# Mutating a minibinder against a GFA family protein

Target, a GFA family protein from Actinomycetota: MATLRGSCQCGGVRFELPDHFLSMSFCHCATCKKISGGVGTASGGVRTESIRLLAGEELVRTYQPEEGSAKTFCSVCGSNLFGSGWPNSEFTSVRLSAIDTPFEKRPDGHIYVRSLAAWETLPDDGLERFEAGRRS

Starting binder, 72 residues: GAEFYVERYNLKKFSREELLALRAFLLKMLKEAEEKAAEASEDAPDGDDDEQYDFMVVYIEQQLEEIEELLA

Here is the predicted structure of the unmutated complex.
Amino acid sequence: MATLRGSCQCGGVRFELPDHFLSMSFCHCATCKKISGGVGTASGGVRTESIRLLAGEELVRTYQPEEGSAKTFCSVCGSNLFGSGWPNSEFTSVRLSAIDTPFEKRPDGHIYVRSLAAWETLPDDGLERFEAGRRS
Amino acid sequence: GAEFYVERYNLKKFSREELLALRAFLLKMLKEAEEKAAEASEDAPDGDDDEQYDFMVVYIEQQLEEIEELLA
């Protein structure tokens, strides 16, 4: 089974995960825009136990809001690494932007398109669009 | 709420009878996970929903696909 490597921008946090994603989406909710500083996040799910931290565990920080999912990032450079699930849930959402190794699987949908900002447009990529979550 | 936990299976070591029983169990768990995933999306209409059940659904679907290949 192929192994993917990921890291934060400064290199202090490094990890491995299997090239075997459960699902993969572009998320356009307001929270995802705030945490990315862009047009949202692209994320894929894996089993949490399959993620191996190679370095920088002490640099990893998690923001857990009272309502909503955990947000996990490098405390030195701010790179967003994981969404919901890390470290204690069965599955972890991994930010695709943190993965350095090339891989072939691609997102198959856009979620929370009802939350597009007035300054955004969605790409004309043929992917399925969901008003809210994938089961909306 | 209720947690789903699905053990890692070495499906290649299962007998046909065991595969059929596991399939029946996973189909039930799939239905429950789908209901919970829909509930999670409804509870977070503006985003930041609990993705655990969405991931669980796909995980179970992948296990079921492997079972079908082994039963074929």
């Amino acid at each position: 089974m192929a192994t993917l490597r990921g890291s934060c921008q400064c290199g202090g946090v490094r990890f491995e995960l299997p090239d075997h994603f459960l699902s993969m989406s572009f998320c356009h909710c307001a929270t995802c825009k705030k945490i990315s500083g862009g047009v949202g996040t692209a994320s894929g799910g894996v089993r949490t136990e399959s993620i191996r931290l190679l370095a920088g565990e002490e640099l990893v920080r998690t923001y857990q809001p009272e309502e909503g999912s955990a947000k996990t990032f490098c405390s030195v450079c701010g790179s967003n690494l994981f969404g919901s699930g890390w470290p204690n849930s069965e599955f972890t959402s991994v930010r695709l932007s943190a993965i350095d190794t090339p891989f072939e699987k691609r997102p198959d949908g856009h979620i929370y398109v009802r939350s597009l900002a007035a300054w955004e447009t969605l790409p004309d990529d043929g992917l399925e669009r969901f008003e809210a979550g994938r089961r909306s | 709420g209720a947690e789903f936990y699905v053990e890692r299976y070495n499906l290649k070591k299962f007998s046909r009878e065991e595969l059929l029983a596991l399939r029946a169990f996973l189909l039930k768990m799939l239905k429950e996970a789908e209901e919970k995933a829909a509930e999670a999306s409804e509870d977070a209409p503006d985003g930041d929903d609990d993705e655990q059940y969405d991931f669980m659904v796909v995980y179970i679907e992948q296990q079921l696909e492997e079972i079908e290949e082994l039963l074929a």

The site spans target strands bearing Leu22, Phe91 and Ile111, bordered by the basic residues Arg47, Lys71 and Arg135. The binder meets it mainly through helix 3, with further contacts from the preceding loop and the other two helices. All structures and binding outcomes here are computational predictions, not measurements.

Each variant is built on the baseline, the best design so far. Mutated positions always belong to the binder.

## 1. Positions 47, 51, 55 and 59

This variant has tyrosine in place of Gly47, arginine in place of Glu51, leucine in place of Phe55 and phenylalanine in place of Tyr59. Gly47 makes little contact, Glu51 hydrogen-bonds to target Ser93, and both original rings rest on target Leu22 and Phe91.

Computed against the baseline, the outcome is negative for binding. Tyr47 reaches target Glu67, but Arg51 hardly engages and Leu55 loses contact with target Ser93. Poorer filling of the site may be responsible.

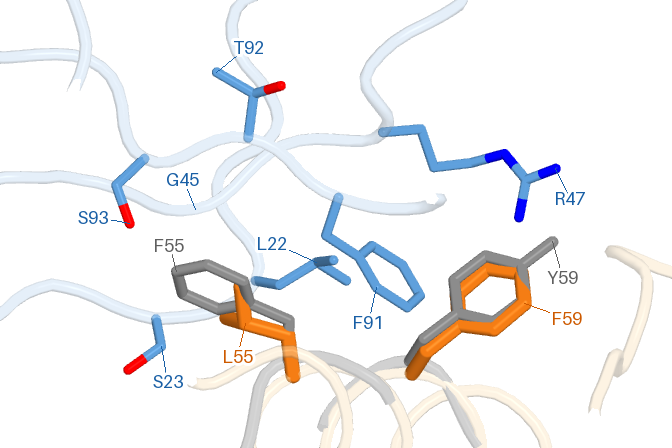
Leucine in place of Phe55 and phenylalanine in place of Tyr59 near target Leu22 and Phe91, with old side chains gray, new ones orange and target residues blue. Here and below, any dashes link polar atoms that lie close in one sampled model; some don't hold up in repeat predictions, and the text doesn't count them.

## 2. Positions 51 and 59

Tyrosine goes in place of Glu51 and phenylalanine in place of Tyr59, which hydrogen-bond to target Ser93 and Arg47, respectively.

Predicted affinity shows no real departure from the baseline. Tyr51 lies against target Ile111 and Tyr112, while Phe59 preserves the ring packing. The hydroxyl at 59 seems dispensable.

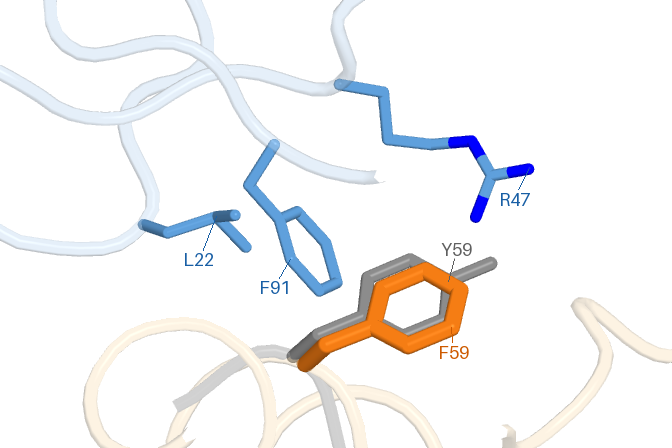
Phenylalanine in place of Tyr59, with target Leu22, Arg47 and Phe91.

## 3. Positions 45 and 47

Isoleucine in place of Pro45 and methionine in place of Gly47 alter the loop and the start of helix 3, at positions with little or no target contact.

Carrying both, the modelled complex appears about as stable as the baseline. The new side chains only graze the target, which may explain why their bulk adds nothing.

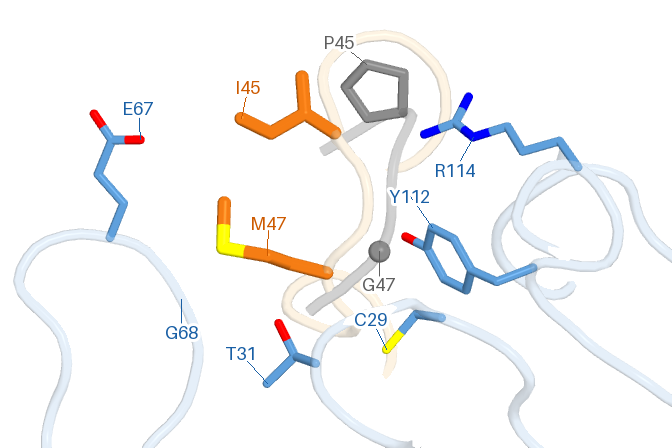
Isoleucine in place of Pro45 and methionine in place of Gly47, near target Cys29, Glu67 and Tyr112.

## 4. Positions 44 and 45

The loop takes proline in place of Ala44, whose backbone hydrogen-bonds to target Tyr112, and alanine in place of the unengaged Pro45.

Here the mutations keep predicted binding steady. Pro44 leans on target Tyr112 and Ala45 on target Glu67, perhaps offsetting the lost hydrogen bond.

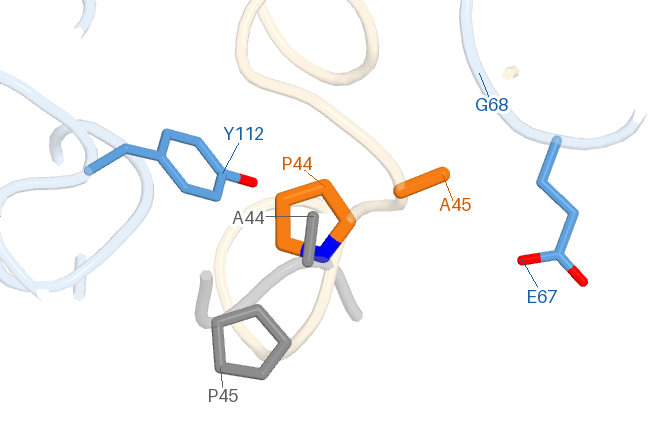
Proline in place of Ala44 and alanine in place of Pro45 near target Glu67 and Tyr112, with the old binder overlaid on the new pose.

## 5. Positions 44, 52, 57 and 59

This variant has valine in place of Ala44, tyrosine in place of Gln52, and tryptophan in place of both Val57 and Tyr59. The originals contact target Tyr112, Phe91, Arg135 and Arg47, respectively.

The computed outcome against the baseline is flat for binding. Tyr52 adds contacts around target Phe91, but binder Glu51 loses its hydrogen bond. The tryptophans find no new partners, suggesting that extra size offers little there.

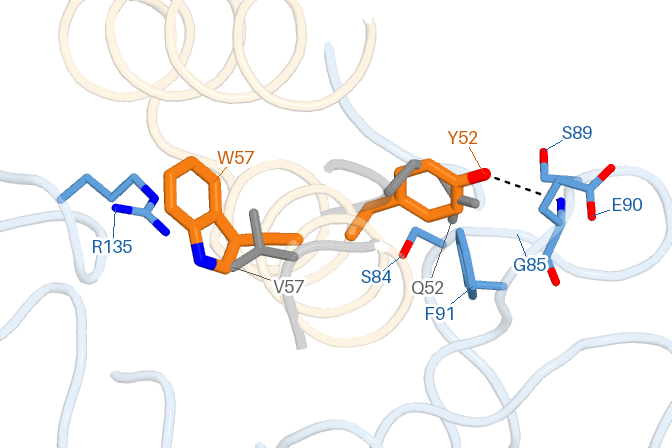
Tyrosine in place of Gln52 and tryptophan in place of Val57, with target Phe91 and Arg135.

## 6. Positions 45 and 51

Glutamate goes in place of Pro45, which has no lasting partner, and methionine in place of Glu51, which hydrogen-bonds to target Ser93.

Predicted affinity improves, and this variant becomes the baseline. Glu45 forms a salt bridge with target Arg114, Met51 settles against target Ser43 and Ile111, and binder Asp48 takes over the bond to target Ser93. A flexible nonpolar chain plausibly suits the isoleucine, though neither mutation is tested alone.

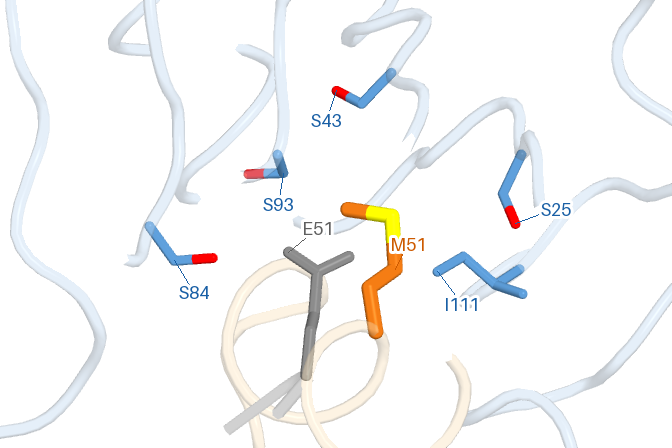
Methionine in place of Glu51, with target Ser43, Ser93 and Ile111.

## 7. Positions 46 and 57

The mutations are threonine in place of Asp46 and glutamine in place of Val57. From the loop, Asp46 pairs with target Lys71 and hydrogen-bonds to the target's Ser69 backbone; Val57 touches target Arg135.

Carrying these, the modelled complex appears less stable than the baseline. Gln57 gains a hydrogen bond to target Arg135, but Thr46 gives up the aspartate's interactions, probably the greater cost.

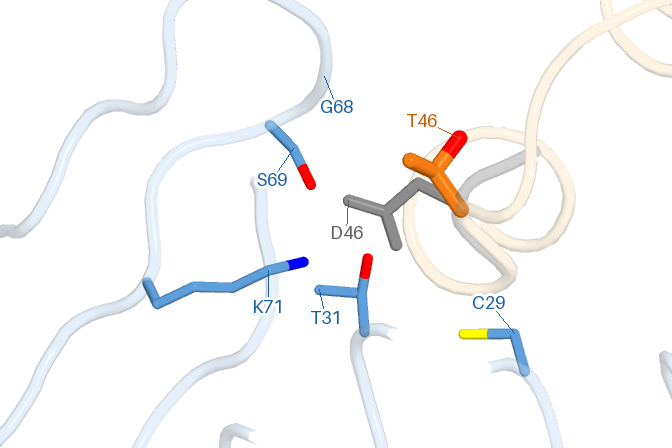
Threonine in place of Asp46, with target Gly68, Ser69 and Lys71.

## 8. Positions 37, 44, 47 and 55

Tyrosine goes in place of both Ala37 and Gly47, glutamate in place of Ala44, and histidine in place of Phe55. Ala37 touches target Arg135, Ala44 and Gly47 lie by target Tyr112, and Phe55 covers target Leu22 and Phe91.

Here the mutations sharply lower predicted binding. His55 hydrogen-bonds to target Ser23 and Ser93, but the binder moves and its Ser41 loses contacts with target residues 133 to 135. The polar ring, the added bulk or both could be responsible.

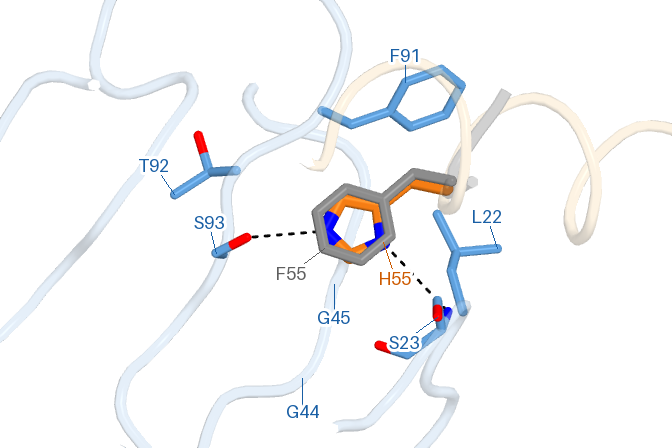
Histidine in place of Phe55, with target Leu22, Ser23, Phe91 and Ser93.

## 9. Positions 41 and 52

This variant has leucine in place of Ser41 and tryptophan in place of Gln52. Ser41, in helix 2, hydrogen-bonds to the target backbone at Arg134 and Arg135; Gln52 bonds to target Ser84 and Phe91.

Computed against the baseline, the result is negative for binding. Leu41 loses both bonds, while Trp52 trades its bond to target Ser84 for one to target Ser89. Position 41 may need a small polar residue.

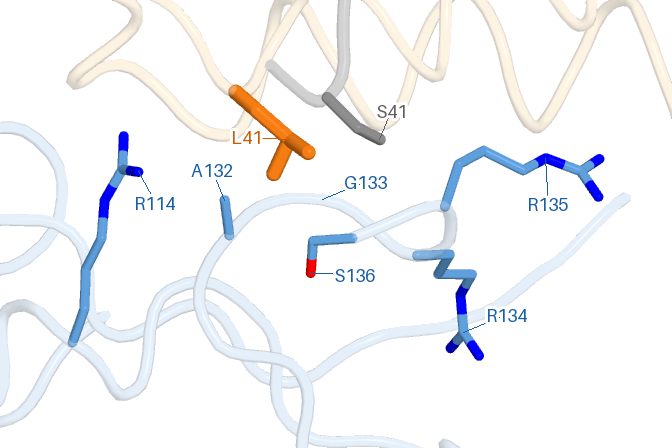
Leucine in place of Ser41, with target Ala132 through Ser136.

## 10. Positions 5, 8, 29 and 55

Histidine goes in place of Tyr5, asparagine in place of Arg8, glutamate in place of Met29 and tyrosine in place of Phe55. Tyr5 and Met29 lack regular partners, Arg8 pairs with target Glu49, and Phe55 covers the target strands.

Predicted affinity stays level with the baseline. Asn8 loses the salt bridge, while Tyr55 keeps the packing and hydrogen-bonds to target Ser93. Either six-membered ring seems to fit.

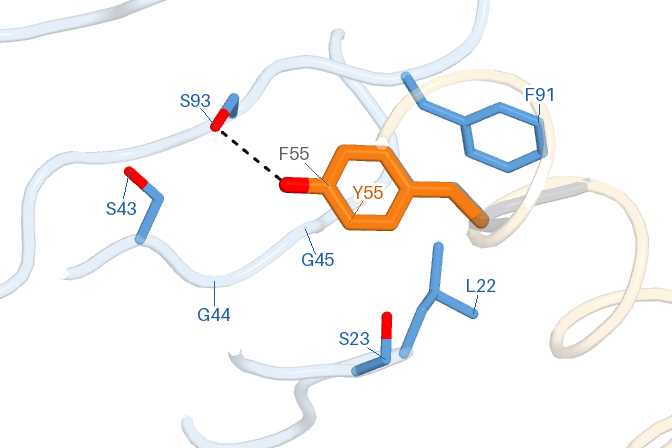
Tyrosine in place of Phe55, with target Leu22, Phe91 and Ser93.

## 11. Positions 5 and 55

Arginine goes in place of the unengaged Tyr5, and leucine in place of Phe55, which contacts target Leu22, Gly44, Gly45, Phe91 and Ser93.

With this pair, the modelled complex appears less stable than the baseline. Arg5 scarcely reaches the target, and Leu55 gains target Ser23 but loses target Gly44 and Ser93. A branched chain probably covers this glycine-lined surface less well than a flat ring.

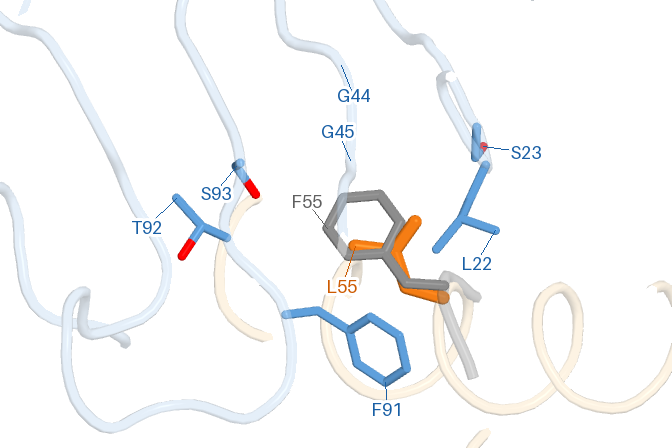
Leucine in place of Phe55, with target Gly44, Gly45, Phe91 and Ser93.

## 12. Positions 45, 47, 52 and 59

This variant has histidine in place of Glu45, valine in place of Gly47, glutamate in place of Gln52 and aspartate in place of Tyr59. Gly47 only skims the surface; the others bond to target Arg114, Ser84 and Arg47, respectively.

Here predicted binding falls steeply. Val47 gains packing and Asp59 pairs with target Arg47, but Glu52 lacks the glutamine's hydrogen bonds and His45 lacks the salt bridge. Placing a charge against target Leu22 and Phe91 may also be costly.

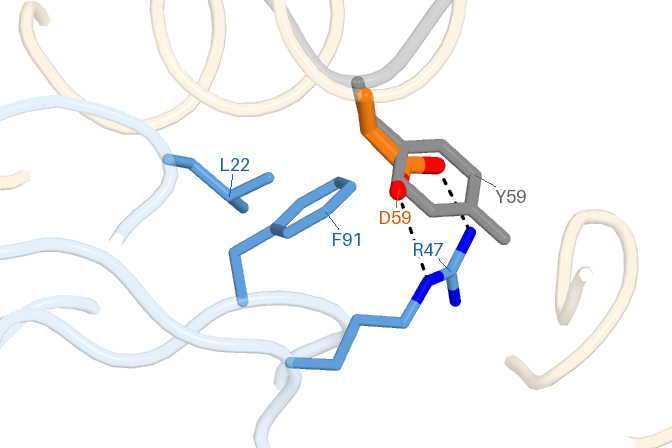
Aspartate in place of Tyr59, with target Leu22, Arg47 and Phe91.

## 13. Positions 4, 58, 59 and 62

Valine goes in place of Phe4, glycine in place of Val58, phenylalanine in place of Tyr59 and aspartate in place of Gln62. Phe4 has no lasting target partner, Val58 and Tyr59 touch target Leu22, and Gln62 hydrogen-bonds to target His20.

The computed outcome is positive for binding, and all four mutations enter the baseline. Phe59 keeps the ring packing, Asp62 keeps the hydrogen bond, and Gly58 nearly loses contact. Binder Phe55 gains target Ser23, but the contacts do not clearly explain the improvement.

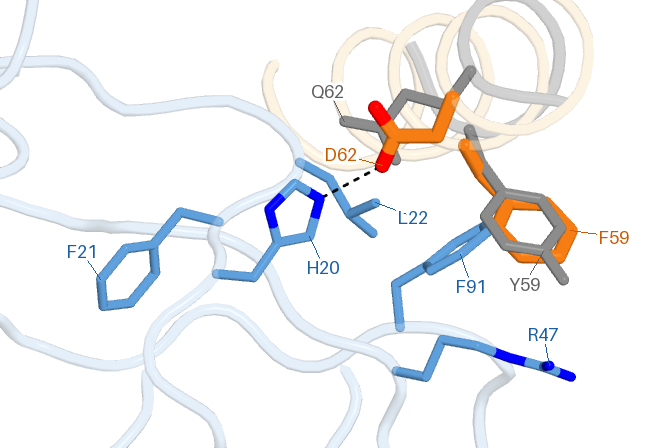
Phenylalanine in place of Tyr59 and aspartate in place of Gln62, with target His20, Leu22 and Arg47.

## 14. Positions 51 and 59

Tyrosine goes in place of Met51, which touches target Ser43 and Ile111, and aspartate in place of Phe59, which touches target Leu22, Arg47 and Phe91.

Predicted affinity shows a large decline from the baseline. Tyr51 retains the methionine's partners, while Asp59 pairs with target Arg47 but sits near the like-charged target Glu90. Since variant 2 tolerates Tyr51, the aspartate is the likelier cause.

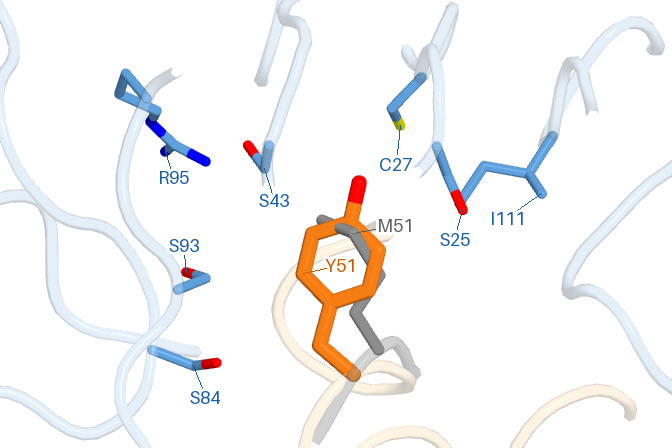
Tyrosine in place of Met51, with target Ser43, Ser93 and Ile111.

## 15. Positions 40, 45, 47 and 54

This variant has glycine in place of Ala40, threonine in place of Glu45, aspartate in place of Gly47 and asparagine in place of Asp54. In this baseline, the first three only brush target Tyr112, while Asp54 pairs with target Arg135.

Carrying these, the modelled complex appears far less stable than the baseline. Asp47 gains a salt bridge to target Lys71, but Asn54 exchanges its salt bridge for a hydrogen bond. The lost charge and a glycine loosening helix 2 may both contribute.

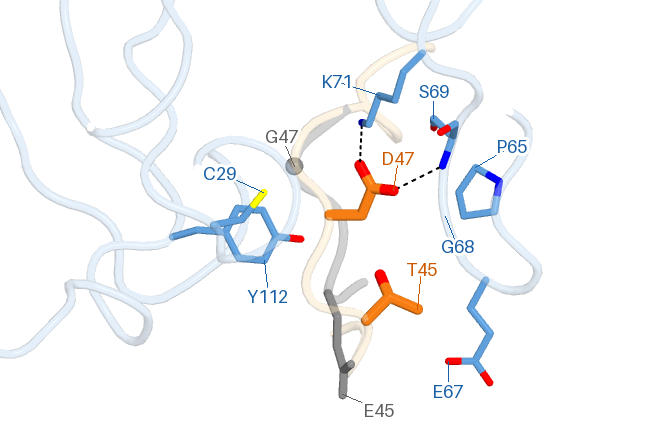
Aspartate in place of Gly47 and threonine in place of Glu45, with target Ser69, Lys71 and Tyr112.

## 16. Positions 44, 50, 54 and 57

Glycine goes in place of Ala44, proline in place of Asp50, methionine in place of Asp54 and leucine in place of Val57. The first two originals contact target Tyr112, and the others target Arg135.

Here the mutations greatly lower predicted binding. The binder repositions, Pro50 disengages, and Met54 touches target Ile111 and Arg134 with no salt bridge. That loss may matter, as may proline disturbing helix 3.

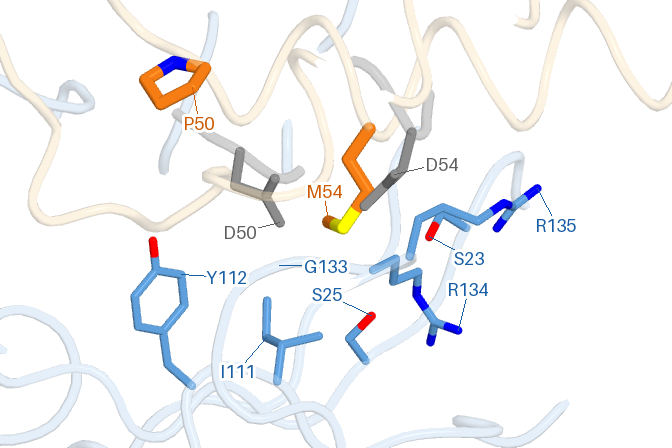
Methionine in place of Asp54 and proline in place of Asp50, with target Ile111, Tyr112 and Arg135.

## 17. Positions 33 and 48

Threonine goes in place of the unengaged Ala33, and glutamate in place of Asp48, which pairs with target Lys71 and Arg95.

Computed against the baseline, binding is flat. Thr33 finds no partner. Glu48 keeps target Arg95, loses target Lys71 and hydrogen-bonds to target Ser84 and Ser93, apparently an even trade.

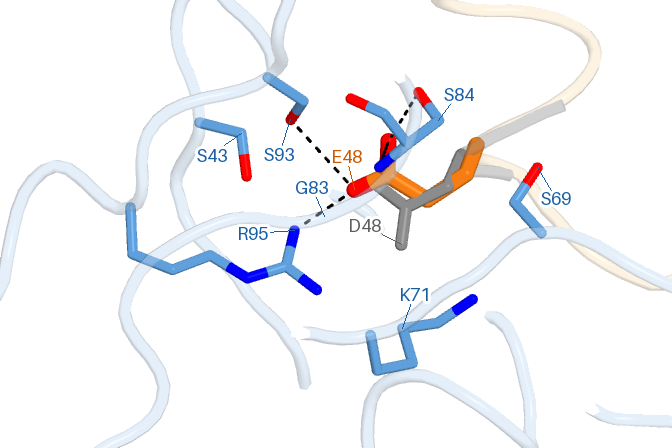
Glutamate in place of Asp48, with target Lys71, Ser84, Ser93 and Arg95.

## The best design and what the target favors

The best design overall is variant 13: GAEVYVERYNLKKFSREELLALRAFLLKMLKEAEEKAAEASEDAEDGDDDMQYDFMVGFIEDQLEEIEELLA

It carries Glu45 and Met51 from variant 6, plus Val4, Gly58, Phe59 and Asp62. Its predicted binding is far better than the start's, and its interface is modelled with confidence.

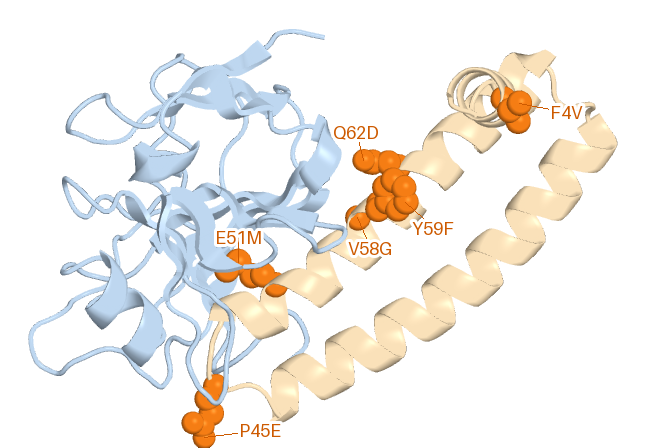
The final complex, with the target pale blue, the binder pale orange and side chains that differ from the start as orange spheres.

Because every variant combines mutations, preferences at single positions are inferences. The predictions favor an aromatic pair over target Leu22 and Phe91: phenylalanine or tyrosine at binder position 55, and a ring at 59 that needs no hydroxyl. Nearby, methionine at 51 suits target Ile111, and glutamine at 52 supplies hydrogen bonds.

Around this core, they favor acids at binder positions 46, 48 and 54, facing target Lys71, Arg95 and Arg135, and a small hydrogen-bonding residue at 41. They argue against leucine or histidine at 55, removing the charge at 46 or 54, and aspartate at 59, even though it gains a salt bridge.